Antibody Fv variants against the archaeal signal recognition particle 19 kDa protein

The target is the signal recognition particle 19 kDa protein from Candidatus Bathyarchaeota archaeon (possibly one domain of it).

Target sequence: MRKLEGKCIVWLAYFDASKTRKEGRRVPKKLAVEAPKLEEVIKAAEALNLNPKLKAEAKYPRAWWSKSGYIIVDKKETKNRTLAMLAEKILELRKKK

Starting Fv, the first baseline: VH: DVHLQESGPGLVKPSQSLSLTCYVTGYSITSFQRLTWIRQFPGNKLEWMGYIGLLNITYYNPSLKNRISITRDTSKNQFFLKLNSVTAEDTASYYCAALIVEFGIHSYYWGQGTTLTVSS VL: QIVLTQSPAIMSASPGEKVTLTCSASSTISYGRVYWYQQKPGSSPKLWIYSASKLASGVPARFSGSGSGTSYSLTISSLEAEDGASYFCHQNSEDSGTFGGGTKLEIK

Predicted complex (target, then binder):
């Protein structure tokens, strides 16, 4: 019933190095990754205490072929700041492999 | 309306595995952020054991990581703890708990706990 | 591996007194991941304070939480007889959570 005040919607495409900004990438390429996984975004959000919620079966509006769903996270200051934090954490988690 | 209830054998022999079930009513377990197991030793010391979250991603206490498994069954609205190779040091009261965060408000529902004794 | 220290293990106070319980961490706790639980004998712990300072549902306004970094506290502004319980602090860091050893608050 409430709007997403204090939260933001996070799509997998936001972090995808293979996509242009027109195709949905929202972070700079230096913060993006090849083939991002929803699991990675969830783990990053948990590590950052952003209380992720999963909305399965939703399709990204500009990439209707994506079937990954999206997550809702708590917003830190701005959406752009939150996405940068998530992207940096995803990079960190990949390095720990 | 949310209610959690632990169930288990009460007594387990050393070197065996313990298995506990958390029965959840009043809310779908798919809607919780974390489905958690905690134990309380004699002397009241609390230990976080681990949780299962979104996409069945598990997070375990490193001291237990080679012995612990947390799973869930959404069709039964239940989640489970398995702890292998138990010793007398695993004797404790075991609690299940579930975290909901909505609109910035944290609600953490706990079961009543069940005592499990490891004794030969 | 953050160690939480709660001292003393037992504290006594009279109704009407202001009581402060402390929780000291071995290293900085990020993002306000500090929780307090109240536990009465024979019952499970109950979430009392989350995010260091926010009261859980149903918690009386005489309770407050504060702190940052490595130092956290729970304060009862005017103690009531029903407040006698054990109070545990808890942090939930990225890798694992830990609990403090608790402070048992006894009512004189």
């Amino acid at each position: 019933m409430r709007k997403l005040e204090g939260k933001c919607i996070v799509w997998l495409a936001y972090f995808d190095a293979s996509k242009t900004r027109k195709e949905g990438r929202r972070v700079p390429k230096k913060l993006a990754v090849e083939a991002p996984k929803l699991e990675e975004v969830i783990k990053a959000a948990e590590a950052l205490n952003l209380n992720p919620k999963l909305k399965a079966e939703a399709k990204y509006p500009r990439a209707w072929w994506s079937k990954s769903g999206y997550i809702i996270v708590d917003k830190k200051e701005t959406k752009n700041r939150t996405l940068a934090m998530l992207a940096e954490k995803i990079l960190e988690l990949r390095k720990k492999k | 309306d949310v209610h959690l209830q632990e169930s288990g054998p009460g007594l387990v022999k050393p070197s065996q595995s313990l298995s506990l079930t958390c029965y959840v009513t009043g809310y779908s377990i798919t809607s919780f952020q974390r489905l958690t197991w905690i134990r309380q030793f004699p002397g009241n010391k609390l230990e976080w054991m681990g949780y299962i979250g979104l996409l069945n991603i598990t997070y375990y206490n490193p001291s237990l990581k080679n012995r612990i498994s947390i799973t869930r069954d959404t069709s039964k609205n239940q989640f489970f703890l398995k702890l292998n190779s138990v010793t007398a040091e695993d004797t404790a009261s075991y609690y299940c708990a579930a975290l909901i965060v909505e609109f910035g408000i944290h609600s953490y529902y706990w079961g009543q706990g069940t005592t499990l004794t490891v004794s030969s | 591996q953050i160690v939480l220290t709660q001292s003393p293990a037992i504290m006594s106070a009279s109704p009407g007194e202001k009581v402060t319980l402390t929780c000291s961490a071995s290293s900085t706790i990020s993002y306000g991941r500090v929780y307090w639980y109240q536990q009465k004998p024979g019952s499970s712990p109950k979430l009392w304070i989350y995010s260091a300072s926010k009261l859980a549902s149903g918690v009386p306004a005489r309770f407050s939480g504060s702190g940052s970094g490595t130092s956290y506290s729970l304060t009862i502004s005017s103690l009531e007889a029903e407040d006698g319980a054990s109070y545990f602090c808890h942090q939930n860091s990225e890798d694992s959570g830990t609990f403090g050893g608790g402070t048992k608050l006894e009512i004189k």

Structures and binding outcomes here are all computed, not measured, and any of them may be wrong. H: and L: mark the heavy and light chains, each numbered sequentially; residues called "target" belong to the antigen.

1. This variant combines R to T at position H:34 (CDR-H1) with Y to W at position L:31 (CDR-L1). In the baseline, H:R34 forms a salt bridge with target E46, while L:Y31 packs against target L48 and its backbone hydrogen-bonds to target N49. The double replacement is predicted to be strongly unfavorable for binding, so the baseline stays. Neither new side chain settles into a reliable modelled position. A likely factor is charge: T cannot replace the salt bridge to E46.

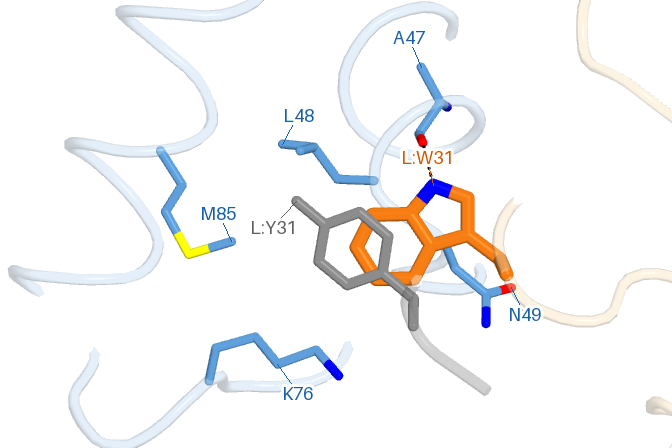
Close-up of Y to W at position L:31, with the old side chain in gray, the new one in orange and target residues, including L48 and N49, in blue. Each close-up shows one of several predicted models, with close polar atoms joined by dashes; the description keeps to bonds found in a majority of the models.

2. Two CDR-H3 replacements come together here: E to W at position H:102 and F to E at position H:103. H:E102 only grazes target K53, and H:F103 lies against target R2. Bottom line on the pair: predicted binding is about unaffected, and the baseline is kept. H:W102 has no lasting contact with the target, and H:E103 touches R2 only lightly. Perhaps little changes because the original contacts are few, although the opposite charges of E and R could have been expected to help.

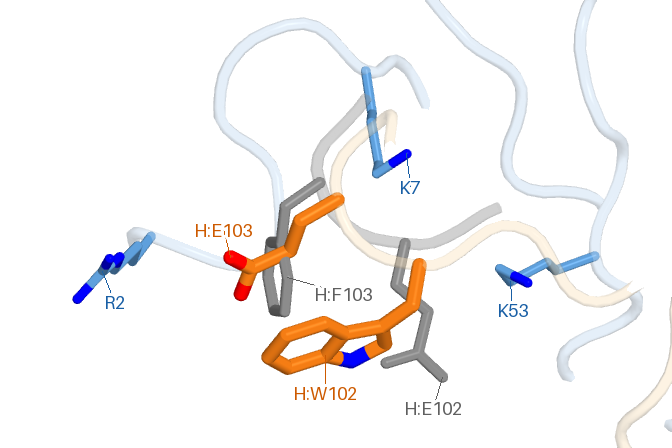
Close-up of F to E at position H:103 and E to W at position H:102, with target R2, K7 and K53.

3. In CDR-H2, this variant carries L to F at position H:54 and L to Y at position H:55. H:L54 packs against target I42, P52, K53 and L54; H:L55 packs against target L38, I42 and L54. For this binder, the two replacements are predicted to hinder binding severely, and the baseline does not change. The model gives no dependable placement for either ring. Both are larger than leucine, so a lack of room is a plausible reason.

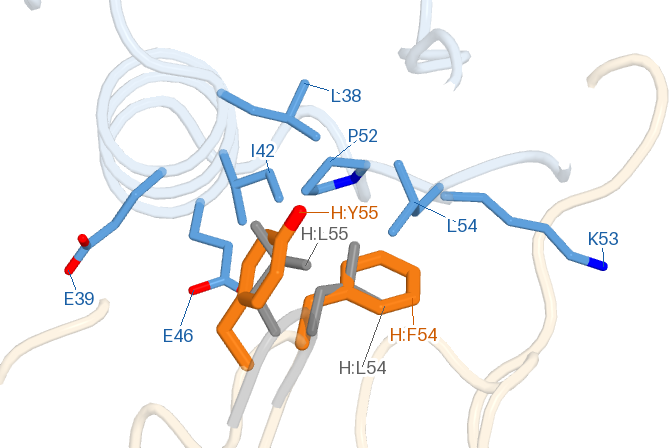
Close-up of L to F at position H:54 and L to Y at position H:55, with target L38, I42, P52, K53 and L54 among the residues drawn.

4. The same two positions now take polar side chains: L to R at position H:54 and L to Q at position H:55. The leucines they replace make the contacts described in trial 3, mostly with hydrophobic target residues. This combination is predicted to be very unfavorable for binding; the baseline stands. Where R and Q would sit remains unresolved. Burying charged or polar groups against I42 and L54 probably costs more than it returns.

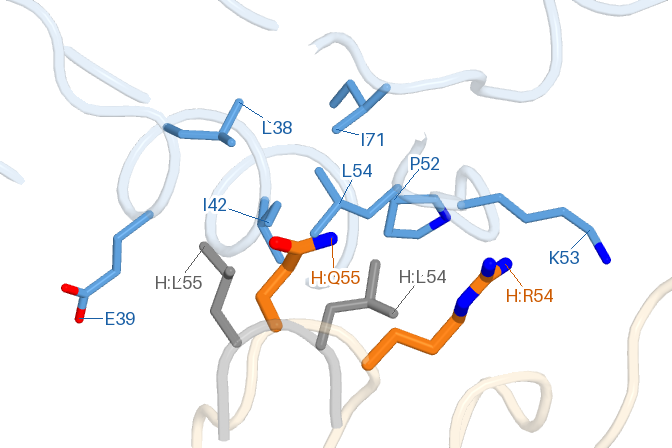
Close-up of L to R at position H:54 and L to Q at position H:55, the variant laid onto the earlier design's pose, with target L38, I42 and L54 among the residues drawn.

5. Here L to F at position H:55 in CDR-H2 is paired with V to I at position H:101 in CDR-H3. H:L55 packs against target L38, I42 and L54. H:V101 packs against target N51, and its backbone hydrogen-bonds to target K53. Bottom line on this pair: much poorer predicted binding, with no change of baseline. The new contacts cannot be read with any confidence. Both side chains grow while staying hydrophobic, so size is a reasonable suspect, but the variant does not show which one matters.

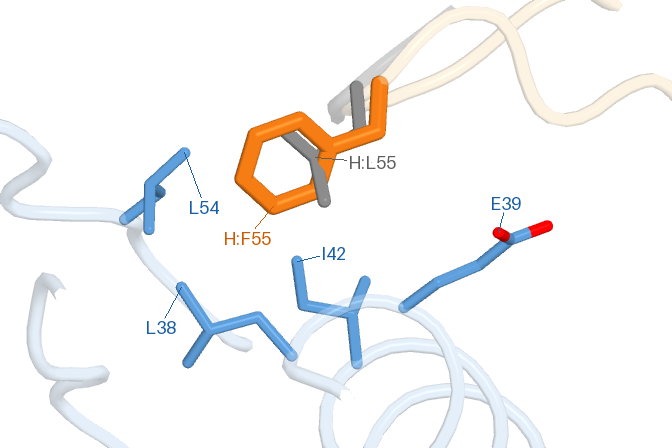
Close-up of L to F at position H:55, with target L38, E39, I42 and L54.

6. L to W at position H:54 (CDR-H2) is combined with H to L at position H:106 (CDR-H3). H:L54 packs against target I42, P52, K53 and L54, whereas H:H106 makes only marginal contact with target N51. For this binder, the pair is expected to hinder binding by a wide margin, so the baseline remains. Neither replacement has a trustworthy modelled position. Tryptophan is far bulkier than leucine and may not fit, though the change at H:106 could contribute.

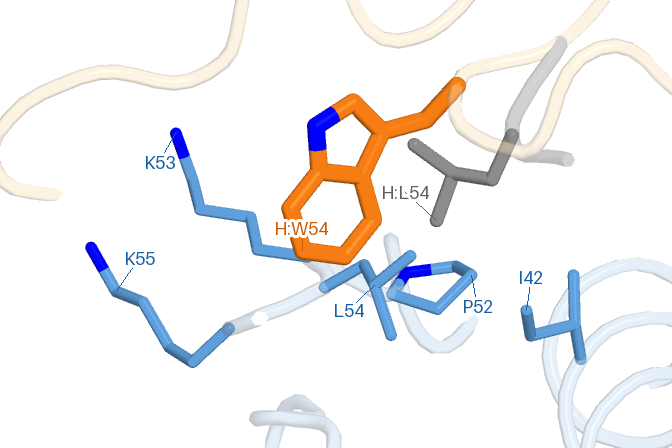
Close-up of L to W at position H:54, the variant laid onto the earlier design's pose, with target I42, P52, K53 and L54 among the residues drawn.

7. This variant joins I to K at position H:57 (CDR-H2) and Y to I at position L:31 (CDR-L1). H:I57 packs against target E39, I42 and K43; L:Y31 packs against target L48, with a backbone hydrogen bond to target N49. Together the replacements are modelled as highly unfavorable for binding, and the baseline is unchanged. Their new surroundings are left undefined. Lysine brings a positive charge towards hydrophobic I42 and like-charged K43, which may outweigh any attraction to E39.

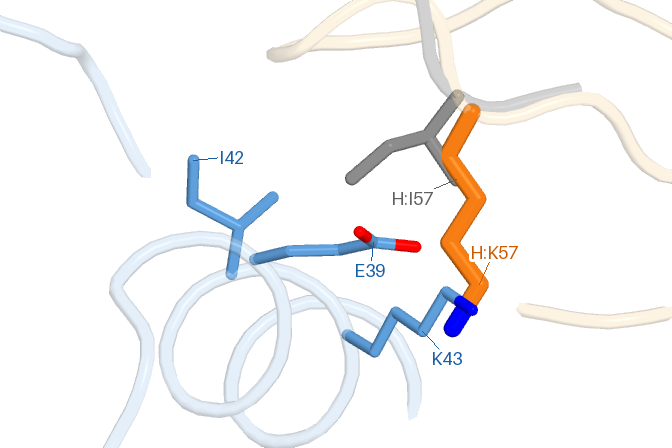
Close-up of I to K at position H:57, the variant laid onto the earlier design's pose, with target E39, I42 and K43.

8. I to K at position H:57 returns, now with V to Q at position H:101 in CDR-H3. H:I57 packs against target E39, I42 and K43, and H:V101 packs against target N51 while its backbone hydrogen-bonds to target K53. Bottom line on the two replacements: poorer predicted binding, and the baseline holds. The model commits to no position for K or Q. The charge of lysine beside I42 and K43 is again a possible cause, but glutamine's share is unknown.

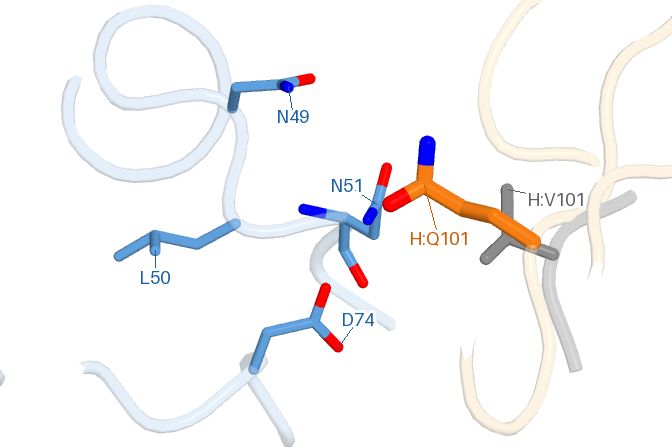
Close-up of V to Q at position H:101, the variant laid onto the earlier design's pose, with target N51 among the residues drawn.

9. Two tyrosines enter the heavy chain: R to Y at position H:34 (CDR-H1) and F to Y at position H:103 (CDR-H3). H:R34 holds a salt bridge with target E46, and H:F103 packs against target R2. For this binder, the pair is predicted to hinder binding greatly, so the baseline carries on. No reliable contacts emerge for either tyrosine. As with threonine at H:34, the positive charge facing E46 is gone, which probably matters.

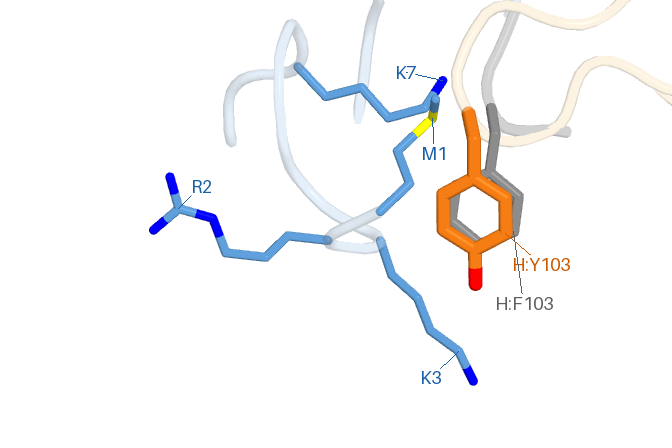
Close-up of F to Y at position H:103, with target M1, R2, K3 and K7.

10. Q to N at position H:33 (CDR-H1) is tried with L to V at position H:54 (CDR-H2). H:Q33 packs against target K53, and H:L54 against target I42, P52, K53 and L54. The combination is predicted to be favorable for binding, and both replacements are carried into the new baseline. H:N33 lightly touches target E46, N51, P52 and K53, while H:V54 keeps I42 and L54. Elsewhere, H:E102 gains a salt bridge with K53 and H:L55 reaches E39 but no longer target L54; the H:V101 backbone hydrogen bond to K53 and the H:F103 contact with R2 disappear. Smaller side chains may let the loops settle better, but the two effects are not separated.

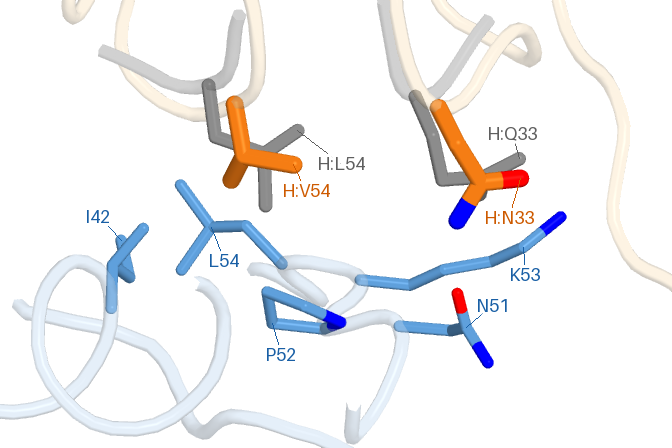
Close-up of L to V at position H:54 and Q to N at position H:33, with target I42, N51, P52, K53 and L54.

11. On the new baseline, Y to E at position H:59 (CDR-H2) accompanies Y to K at position L:31 (CDR-L1). H:Y59 packs against target E46, and L:Y31 against target L48. Bottom line on this pair: far poorer predicted binding, leaving the baseline as it is. Neither new side chain keeps a steady target contact, and the hydrogen bond from H:Y51 to E46 is lost as well. Placing E near E46 sets like charges against each other, a probable penalty.

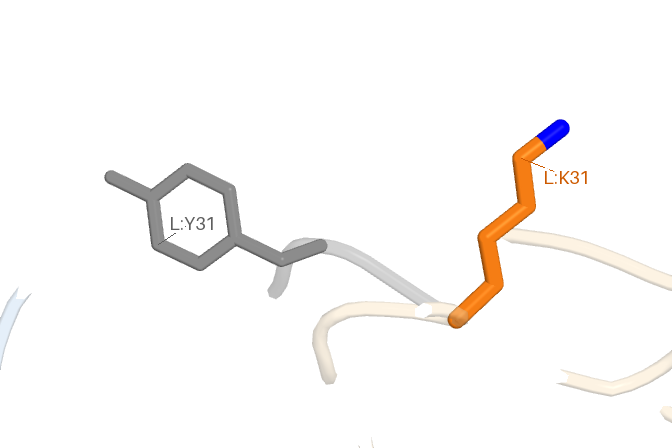
Close-up of Y to K at position L:31, the old binder laid onto the new pose, with no target residue close enough to be drawn.

12. Both replacements sit in CDR-H2: L to Y at position H:55 and I to K at position H:57. H:L55 packs against target L38, E39 and I42, and H:I57 against target E39, I42 and K43. For this binder, the pair is predicted to hinder binding heavily, and the baseline stays put. The model cannot place the new side chains securely. Two neighboring hydrophobic residues give way to more polar ones, a poor match for L38 and I42.

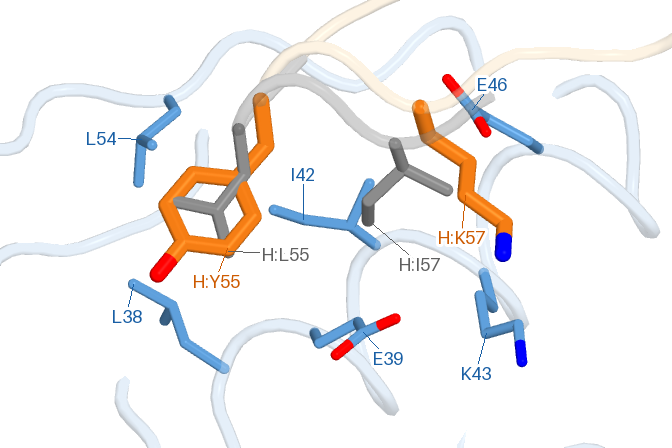
Close-up of L to Y at position H:55 and I to K at position H:57, with target L38, E39, I42 and K43 among the residues drawn.

13. R to Y at position H:34 (CDR-H1) appears again, this time with V to L at position H:101 (CDR-H3). H:R34 forms its salt bridge with target E46, and H:V101 packs against target N51. The two together are predicted to be deeply unfavorable for binding; the baseline survives. Their modelled contacts are too uncertain to describe. Loss of the charge pair with E46 is the simplest explanation, though leucine's extra size may add to it.

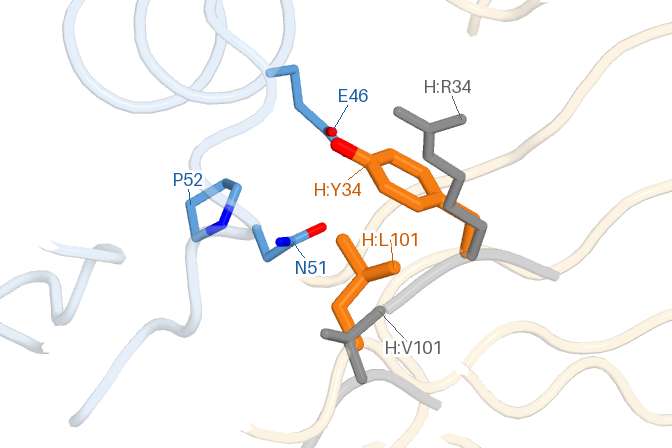
Close-up of V to L at position H:101 and R to Y at position H:34, the variant laid onto the earlier design's pose, with target E46, N51 and P52.

14. N to T at position H:33 (CDR-H1) joins Y to W at position H:59 (CDR-H2). H:N33 lightly touches target E46, N51, P52 and K53, and H:Y59 packs against target E46. Bottom line on the pair: much poorer binding is predicted, and the baseline is retained. Even so, H:T33 packs against N51, and H:W59 against both K43 and E46. These contacts look no thinner than before, so they do not explain the result.

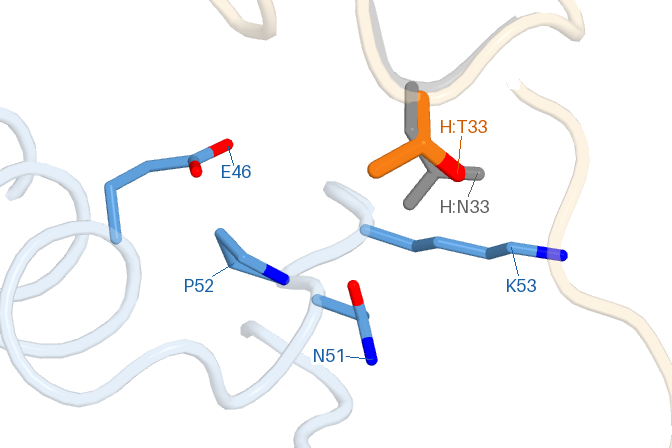
Close-up of N to T at position H:33, with target E46, N51, P52 and K53.

15. The same positions receive N to Y at position H:33 and Y to I at position H:59. The baseline contacts are those of trial 14: light ones around H:N33, and packing of H:Y59 on target E46. For this binder, these replacements are expected to hinder binding badly, so the baseline persists. Neither residue is confidently positioned. Tyrosine is much larger than asparagine and may crowd the site near H:33.

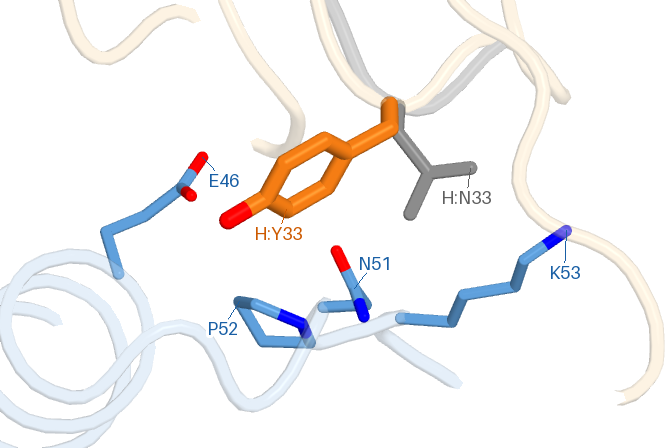
Close-up of N to Y at position H:33, the variant laid onto the earlier design's pose, with target E46, N51, P52 and K53.

16. CDR-H2 takes two aromatic residues, L to F at position H:55 and I to Y at position H:57. H:L55 packs against target L38, E39 and I42; H:I57 packs against target E39, I42 and K43. The pair is predicted to be extremely unfavorable for binding, and the baseline is not replaced. The model leaves both rings without a dependable location. Their added bulk is a plausible obstacle where two aliphatic side chains already fit.

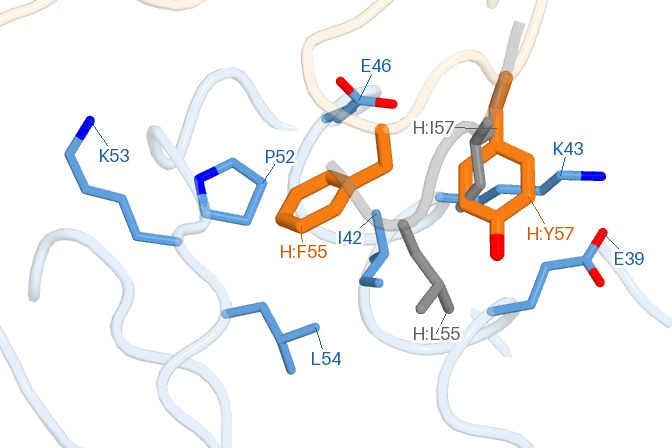
Close-up of L to F at position H:55 and I to Y at position H:57, with target E39, I42 and K43 among the residues drawn.

17. In CDR-L3, E to W at position L:94 is paired with G to S at position L:97. In the current baseline, neither original residue has a steady contact with the target. Bottom line on the pair: improved predicted binding, and both replacements join the baseline. L:W94 now packs against target K43, E46, A47 and L93, while L:S97 still makes no steady contact. H:S31, through its backbone, and H:N33 gain hydrogen bonds to K53; H:Y51 and H:Y59 lose their contacts with E46. The large aromatic surface of W is the likeliest source of the gain, although the pair is not separated.

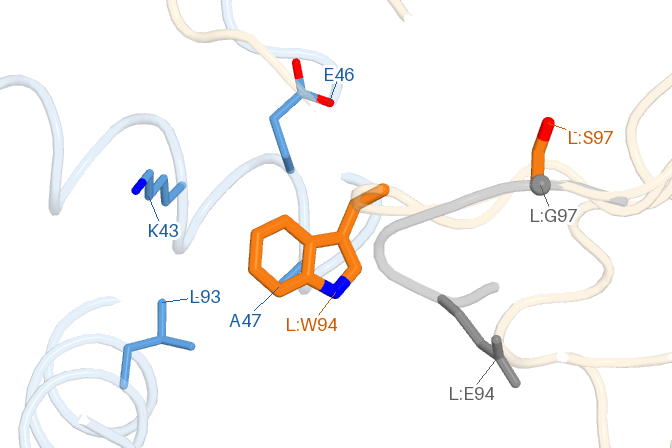
Close-up of E to W at position L:94 and G to S at position L:97, the old binder laid onto the new pose, with target K43, E46, A47 and L93.

18. I to K at position H:57 is combined with Y to W at position H:59, both in CDR-H2. H:I57 packs against target E39, I42 and K43, and H:Y59 now just brushes target K43. For this binder, the pair is predicted to hinder binding markedly, and the baseline remains in place. H:K57 keeps only a slight contact with E39, and H:W59 has none that lasts. H:N33 exchanges its hydrogen bond to K53 for one to the backbone of N51, and L:W94 loses L93. Replacing a hydrophobic side chain with a charged one probably weakens the packing on I42.

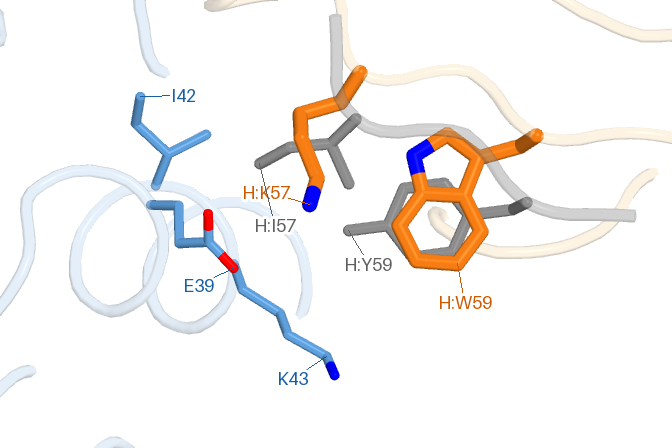
Close-up of I to K at position H:57 and Y to W at position H:59, with target E39, I42 and K43.

The best design overall is the variant from trial 17, which carries N at H:33, V at H:54, W at L:94 and S at L:97. It is predicted to bind far better than the starting Fv, with moderate confidence in its modelled interface.

Final Fv: VH: DVHLQESGPGLVKPSQSLSLTCYVTGYSITSFNRLTWIRQFPGNKLEWMGYIGVLNITYYNPSLKNRISITRDTSKNQFFLKLNSVTAEDTASYYCAALIVEFGIHSYYWGQGTTLTVSS VL: QIVLTQSPAIMSASPGEKVTLTCSASSTISYGRVYWYQQKPGSSPKLWIYSASKLASGVPARFSGSGSGTSYSLTISSLEAEDGASYFCHQNSWDSSTFGGGTKLEIK

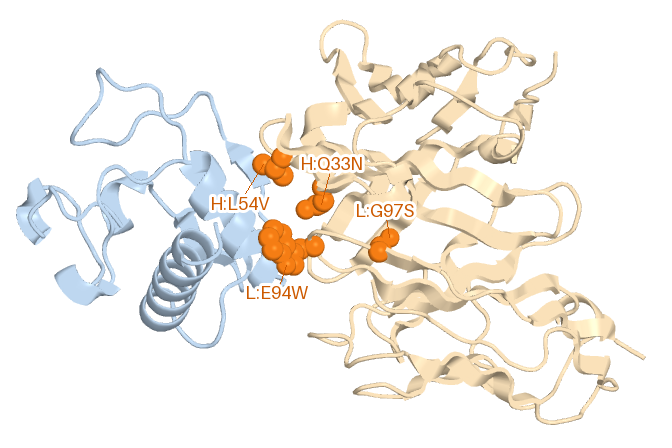
The whole final complex, with the target in pale blue, the binder in pale orange and the side chains that differ from the start shown as orange spheres.

What this target wants from a binder

The predictions favor a compact, aliphatic CDR-H2 against target L38, I42 and L54: V at H:54, L at H:55 and I at H:57. Larger aromatic, charged or polar replacements there all fare worse, always alongside a second change. At H:34, a positive charge to pair with E46 is favored; T and Y both do poorly. Around K53, the best model uses N at H:33, E at H:102 and backbone hydrogen bonds from H:S31 and H:V101. T and Y at H:33 accompany losses, as do I, L and Q at H:101, but partner edits blur the cause. The value of E at H:102 is less certain, since W there is neutral in the starting context.

On the light chain, a broad aromatic residue at L:94 is favored over K43, E46, A47 and L93. Y at L:31 is worth keeping beside L48 and N49, as W, I and K all appear in poorer variants. L:R33, never varied, hydrogen-bonds to N49 and to the backbone of E46, so leaving it alone is sensible. Y at H:59 is also safer kept, though its contacts fade in the final model and its role is unclear. Above all, the predictions advise against bulk or charge in the CDR-H2 packing, and against giving up the positive charge that faces E46.